The target is a GCN5 family acetyltransferase: MNQADTFSYRTKDLVIELATPEDYERVGELTAQSYFAAGHFETPEDSYLQFVRKVRERAEQAEIYVVRREAKIVGSMTLIQIGSDYADIALPGELEIRMLSVDPAAQRGGIGRAMVGATIERARSLPGINAVSLTTGSTWHSARALYESMDFVHVPQRDWVVPGTDISLVVYARKL

The starting nanobody, numbered sequentially rather than by an antibody scheme, is: EVQLVESGGGLVQAGGSLRLSCVASGITIRYSLMAWYRQPPGNERDWVATIQATYIRYADSVKGRFTVSRDNAKNTLYLQMNSLEPEDTATYYCWDGRYKIWGQGTLVTVSS

A model of the two together, with the target as the first chain:
Amino acid sequence: MNQADTFSYRTKDLVIELATPEDYERVGELTAQSYFAAGHFETPEDSYLQFVRKVRERAEQAEIYVVRREAKIVGSMTLIQIGSDYADIALPGELEIRMLSVDPAAQRGGIGRAMVGATIERARSLPGINAVSLTTGSTWHSARALYESMDFVHVPQRDWVVPGTDISLVVYARKL
Amino acid sequence: EVQLVESGGGLVQAGGSLRLSCVASGITIRYSLMAWYRQPPGNERDWVATIQATYIRYADSVKGRFTVSRDNAKNTLYLQMNSLEPEDTATYYCWDGRYKIWGQGTLVTVSS
């Protein structure tokens, strides 16, 4: 039995748990809409936005979590280890957060913090995992402040630029 | 240790085709963000294409003419180049995004 099947994290009125196949369409829509709203894409039909909508395929190689408030999905994230097609920066021993998104109508209420907290607890429960890592845009100060407030540390030597773009990404890691 | 080795370059007439290979060791290309770059003589290295999982993206200058693919059993990344133009003349490099490793490059010369 995969331990992820039983993992659940509760804080205040939020429940964070593994997505089921019935959730996948909503997860894909939420993630693509969140990315488009961030202003990095000219059209919702962008091939990368279609890529993030392929949730079933992603779930085969990664743990996809949903955040529920009163049974409604208000956020999602993907947790990834090295050895998955979806890992960007993960090194051995790291649990990487990707595709973290919050429903714009629900952004206030600590949903991002709850997801990061759940990730830290999930990482503690996984054999061989001793850190959480992620990337965020270098100018995305609110996201950086959130991670720093949760004991993530900027690791400048791992920073990188997305190939074929001007998007600068900074790497954060948190030891457990 | 991580190594990337490109091959398949050579001299080709305009309108021709070539297929480049990048054989990886020390990493599994299936699980890596990989890219092709090229450096024209006397110029800076330019991005050509990126592949991660099923996501593939091309520079506008090669879109429709170049195709990236992988053979996971051979741990090899490919660049199929069709309808080659003299402006495609360059040393072509593969690149790994996790460890930021470059190959040694393979020269493609397109004559008119």

All structures and binding effects here are computed, not measured, and may be mistaken.

The first step makes R98D in the binder's CDR3, where the arginine rests against target I82 and hydrogen-bonds to the backbone of A87 and A90. The substitution is predicted to be severely damaging, and the starting design remains the reference. No reliable pose emerges. Aspartate is short, cannot donate hydrogen bonds to backbone carbonyls, and brings negative charge near target D88, any of which could explain the loss.

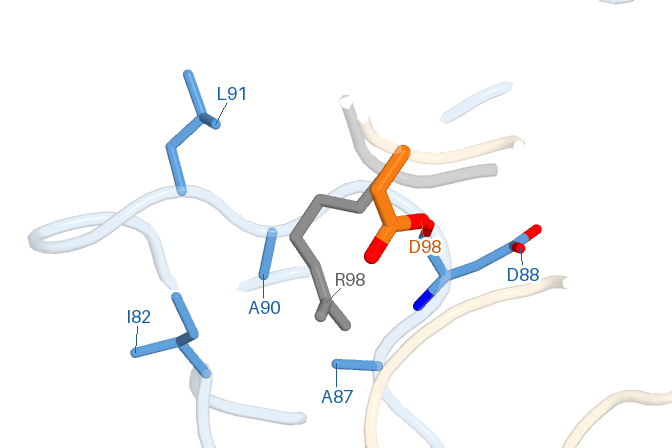
R98D is shown near target I82, A87 and A90, with the old side chain gray, the new one orange and target residues blue. Each close-up shows one of several predicted models, with close polar atoms joined by dashes; the text goes by what most predictions agree on, which may be fewer bonds.

Next come A53L in CDR2 and W95V and R98F in CDR3. Binder A53 nestles against target F51, D85 and Y86, W95 lies on P163, and R98 holds the I82–A90 stretch. This variant underperforms badly in silico and is dropped. It also has no dependable pose. Losing the arginine's hydrogen bonds is a plausible cause, though crowding at position 53 or a gap at 95 could contribute.

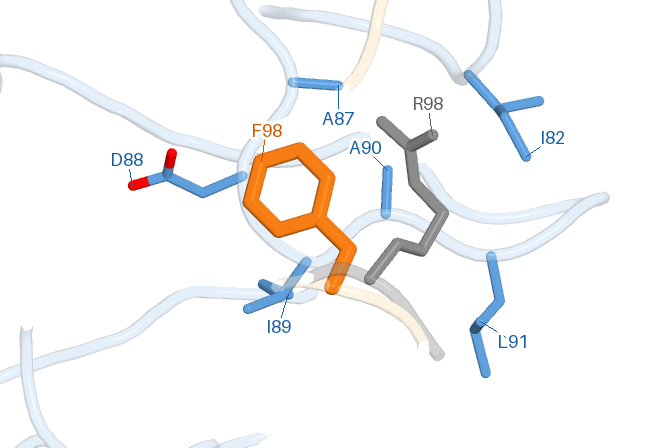
R98F is shown near target I82, A87 and A90, with the variant laid onto the earlier pose.

R57I replaces a CDR2 arginine that hydrogen-bonds to the backbone of target P163. It is predicted to be tolerated, without a gain, so the reference stands. Isoleucine touches target G164, while binder T50 picks up a bond to the P163 backbone, perhaps compensating.

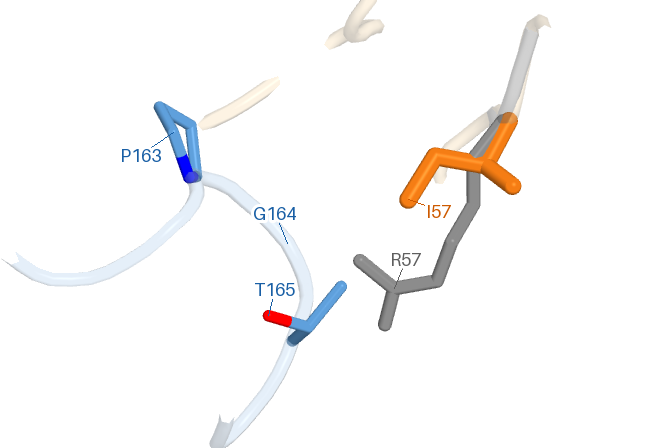
R57I is shown beside target P163, G164 and T165, with the old binder laid onto the new pose.

In CDR1, R30W removes a salt bridge to target D85. Predicted binding is about unchanged, and the arginine stays. Tryptophan only grazes target G83, and binder Y31 loses touch with D85, suggesting that these contacts contribute little.

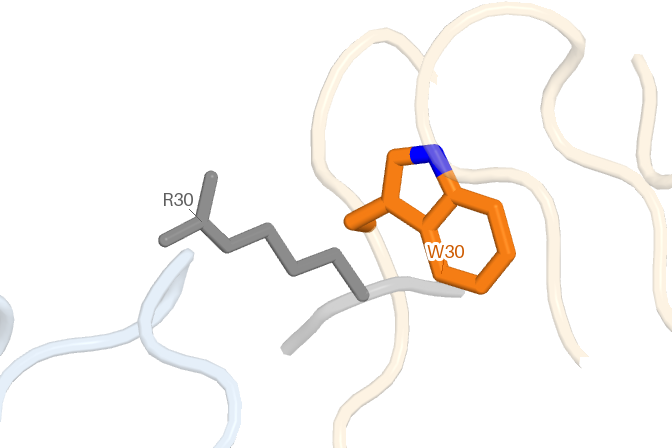
R30W is shown with the old binder laid onto the new pose and no target residue close enough to draw.

S32T alters a CDR1 residue with no stable target contact. The variant outperforms the reference in silico and takes its place. Threonine makes no steady contact either, but its neighbours adjust: binder T28 meets target D85, Y31 trades G83 and S84 for Y86, and Q52 loses its bond to D88. The effect appears indirect, possibly because the branched side chain reshapes the loop.

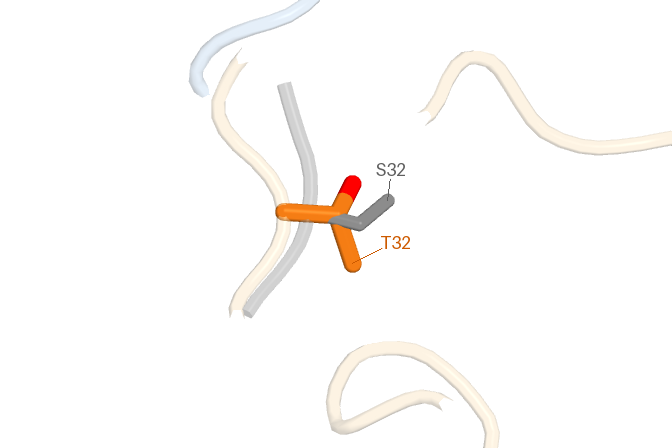
S32T is shown with the old binder laid onto the new pose and no target residue near enough to include.

The following step combines R57T, W95A and K100M. In the reference, binder R57 bonds to the backbone of target G164, W95 covers W160 and P163, and CDR3's K100 leans on W160. The combination is predicted to bind more weakly and is set aside. The pose shifts, T57 merely brushes target S47, and A95 and M100 make no lasting contact. Since R57 was replaceable earlier, uncovering W160 and P163 is the likelier cost.

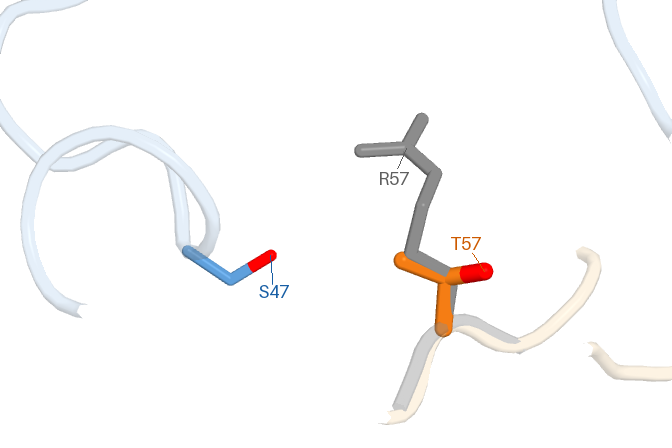
R57T is shown near target S47, with the old binder laid onto the new pose.

G97H adds a side chain in CDR3 where glycine only skims target D88. The variant underperforms by a wide margin in silico, so glycine remains. Histidine reaches target W160, binder R98 and K100 gain hydrogen bonds to the target backbone, and T28 leaves D85. These contacts do not explain so large a drop, although a polar ring may be costly to bury here.

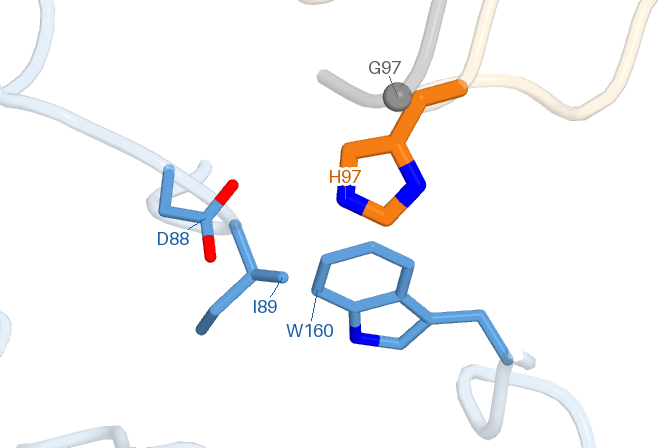
G97H is shown with target D88, I89 and W160.

At that same glycine, with its faint contact to target D88, the next substitution is G97L. It is predicted to be advantageous and becomes the reference. The pose shifts, and leucine spans target D88, I89 and W160, while binder Y31 returns to G83 and S84. A nonpolar side chain of this shape probably fills the space between I89 and W160 better than histidine does.

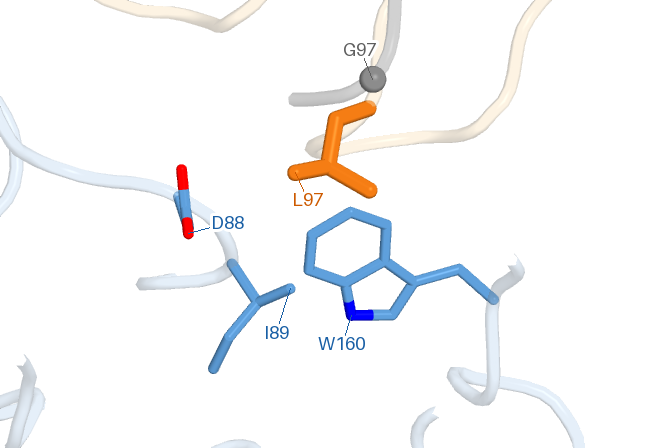
G97L is shown with target D88, I89 and W160.

Y31R, A53P and R98K then change all three CDRs. Binder Y31 lies along target G83 and S84, A53 against F51, D85 and Y86, and R98 against I82 and L91 while bonding to the A90 backbone. Predicted binding is much weaker, and none is kept. R31 bonds to the target's G83 backbone, but P53 retains only D85, and K98 keeps the A90 bond without the packing. Positive charge alone may not suffice at 98, though the proline could equally be responsible.

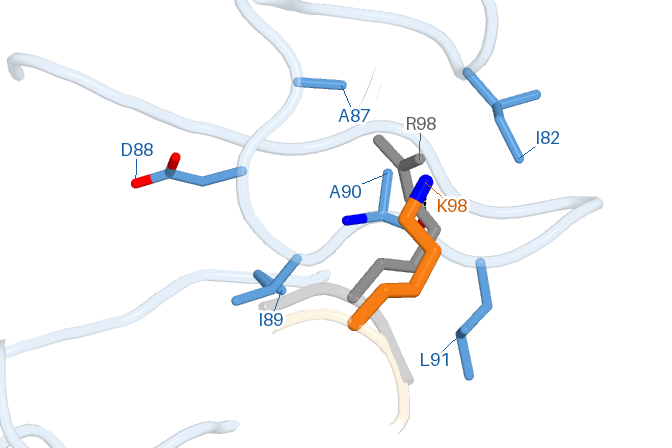
R98K is shown with target I82, A90 and L91.

Another step pairs Y31R with L97I and Y99G in CDR3. Binder Y31 contacts target G83 and S84, L97 bridges D88, I89 and W160, and Y99 rests on L91. The set is predicted to be highly damaging and is discarded. R31 forms a salt bridge with target D85 as binder R30 loses its own, I97 touches only W160, and G99 makes no steady contact. Lost CDR3 packing is a reasonable explanation, but the substitutions cannot be separated.

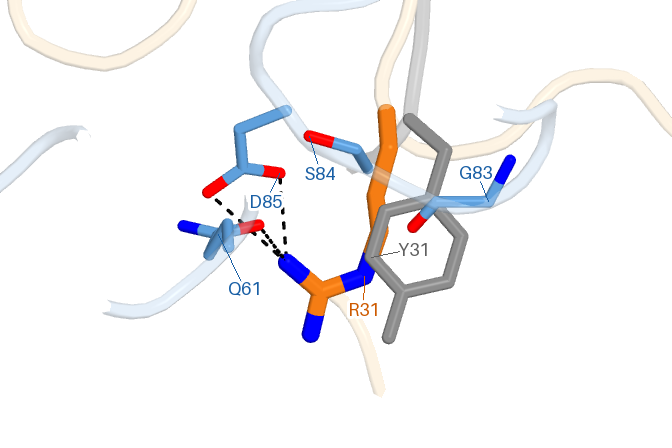
Y31R is shown with target Q61, G83, S84 and D85.

Y55V shrinks a CDR2 residue that sits against target S47, Y48 and F51. The variant performs on a par with the reference in silico and is not adopted. Valine keeps Y48 and F51, and binder R57 gains a salt bridge to target D46. A small hydrophobic group seems enough for this aromatic patch.

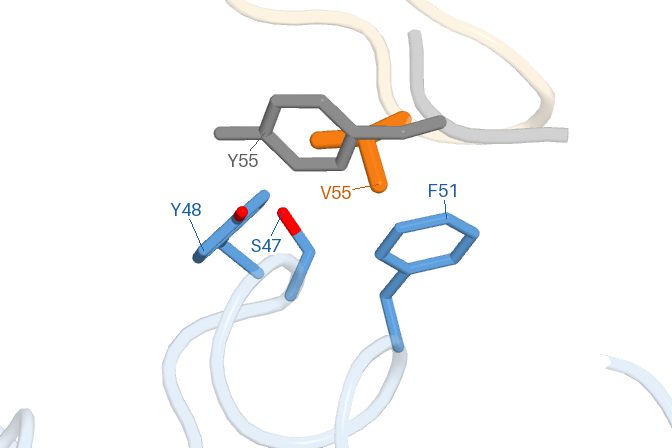
Y55V is shown with target S47, Y48 and F51.

R30S takes away the binder arginine's packing and salt bridge with target D85. The change is predicted to be neutral, leaving the reference in place. Serine has only glancing contact with target S84 and D85. As with tryptophan, the bridge looks dispensable, perhaps because water competes for it.

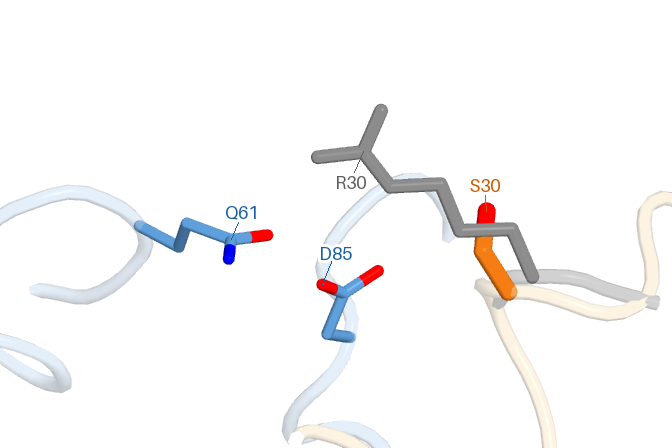
R30S is shown with target Q61 and D85.

Y31S, Q52E and K100Q arrive together. Binder Y31 touches target G83 and S84, CDR2's Q52 bonds to D88 and the A87 backbone, and K100 touches R158 and bonds to the backbone from Q157 to D159. This variant is predicted to bind more tightly and becomes the reference. S31 has no steady contact, Q100 keeps the bonds to R158 and D159, and E52 forms a salt bridge with the target's own R98, despite lying close to negatively charged D88. Binder L33 gains target W160 and P163, and A35 gains P163. The new charge pair and added packing may both help, but no substitution can be credited alone.

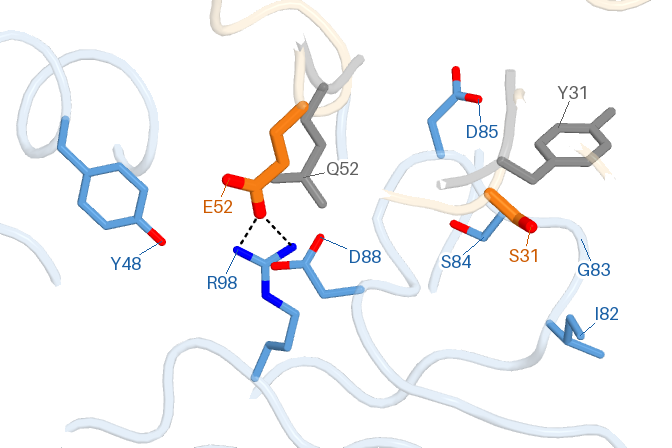
Q52E and Y31S are shown with target G83, S84, D88 and R98.

The next step makes R30Y, T54L and L97F. Binder R30 pairs with target D85, CDR2's T54 lightly touches F51 and K54, and L97 contacts D88, I89 and W160. The variant strongly underperforms in silico and is not retained. Y30 has no stable contact, L54 only brushes target F51 and Y86, and F97 keeps I89 and W160 but loses D88. Binder A53 also leaves target F51 and D85. Since position 30 tolerated other changes, added bulk at 54 or 97 is the more likely cause.

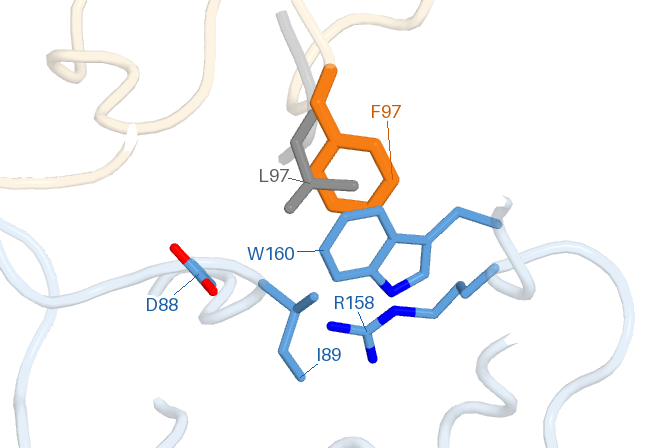
L97F is shown with target D88, I89, R158 and W160.

S31H, W95F and L97M follow. Binder S31 has no steady partner, W95 lies on target P163, and L97 spans D88, I89 and W160. Binding is predicted to be far weaker, so the reference holds. H31 bonds to the target's G83 backbone and M97 preserves leucine's partners, but F95 loses P163. That loss may matter, as in earlier variants lacking W95, though it is never tested alone.

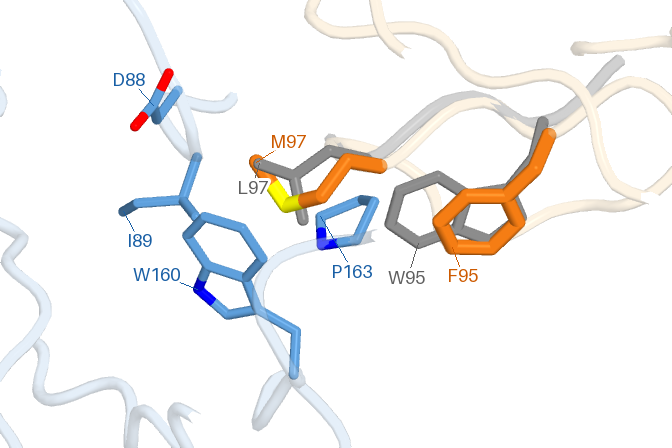
L97M and W95F are shown with target D88, I89, W160 and P163.

The best design carries Y31S, S32T, Q52E, G97L and K100Q, and far outperforms the start in silico, with a confidently modelled interface: EVQLVESGGGLVQAGGSLRLSCVASGITIRSTLMAWYRQPPGNERDWVATIEATYIRYADSVKGRFTVSRDNAKNTLYLQMNSLEPEDTATYYCWDLRYQIWGQGTLVTVSS

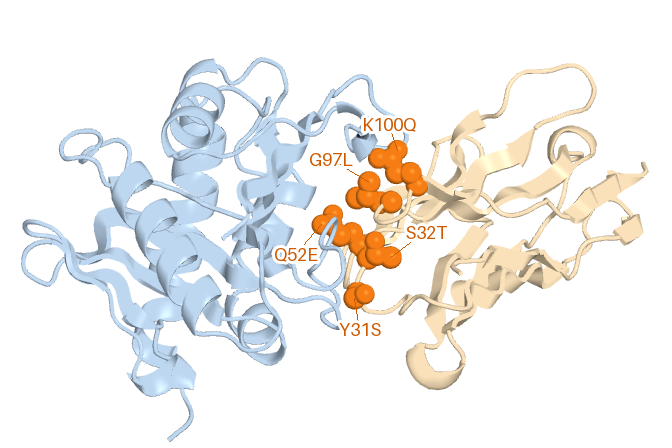
The final complex is shown with the target pale blue, the binder pale orange and side chains that differ from the start as orange spheres.

The predictions favor a binder whose CDR3 grips the target's I82–L91 loop and W160. The clearest preferences are arginine at binder position 98, which combines packing with backbone hydrogen bonds, and leucine at 97, between target I89 and W160. Threonine at 32 seems to help indirectly. Evidence from combined substitutions also supports tryptophan at 95 over target P163, alanine at 53 against F51 and Y86, and serine at 31, glutamate at 52 and glutamine at 100 as a set, with the glutamate facing target R98. Binder positions 30, 55 and 57 appear more permissive, though 55 is tested only with a hydrophobic replacement. The predictions argue against aspartate at 98 and histidine at 97, and more tentatively against other replacements of W95, L97 or R98, or trading CDR3 packing for polar contacts around target G83–D85.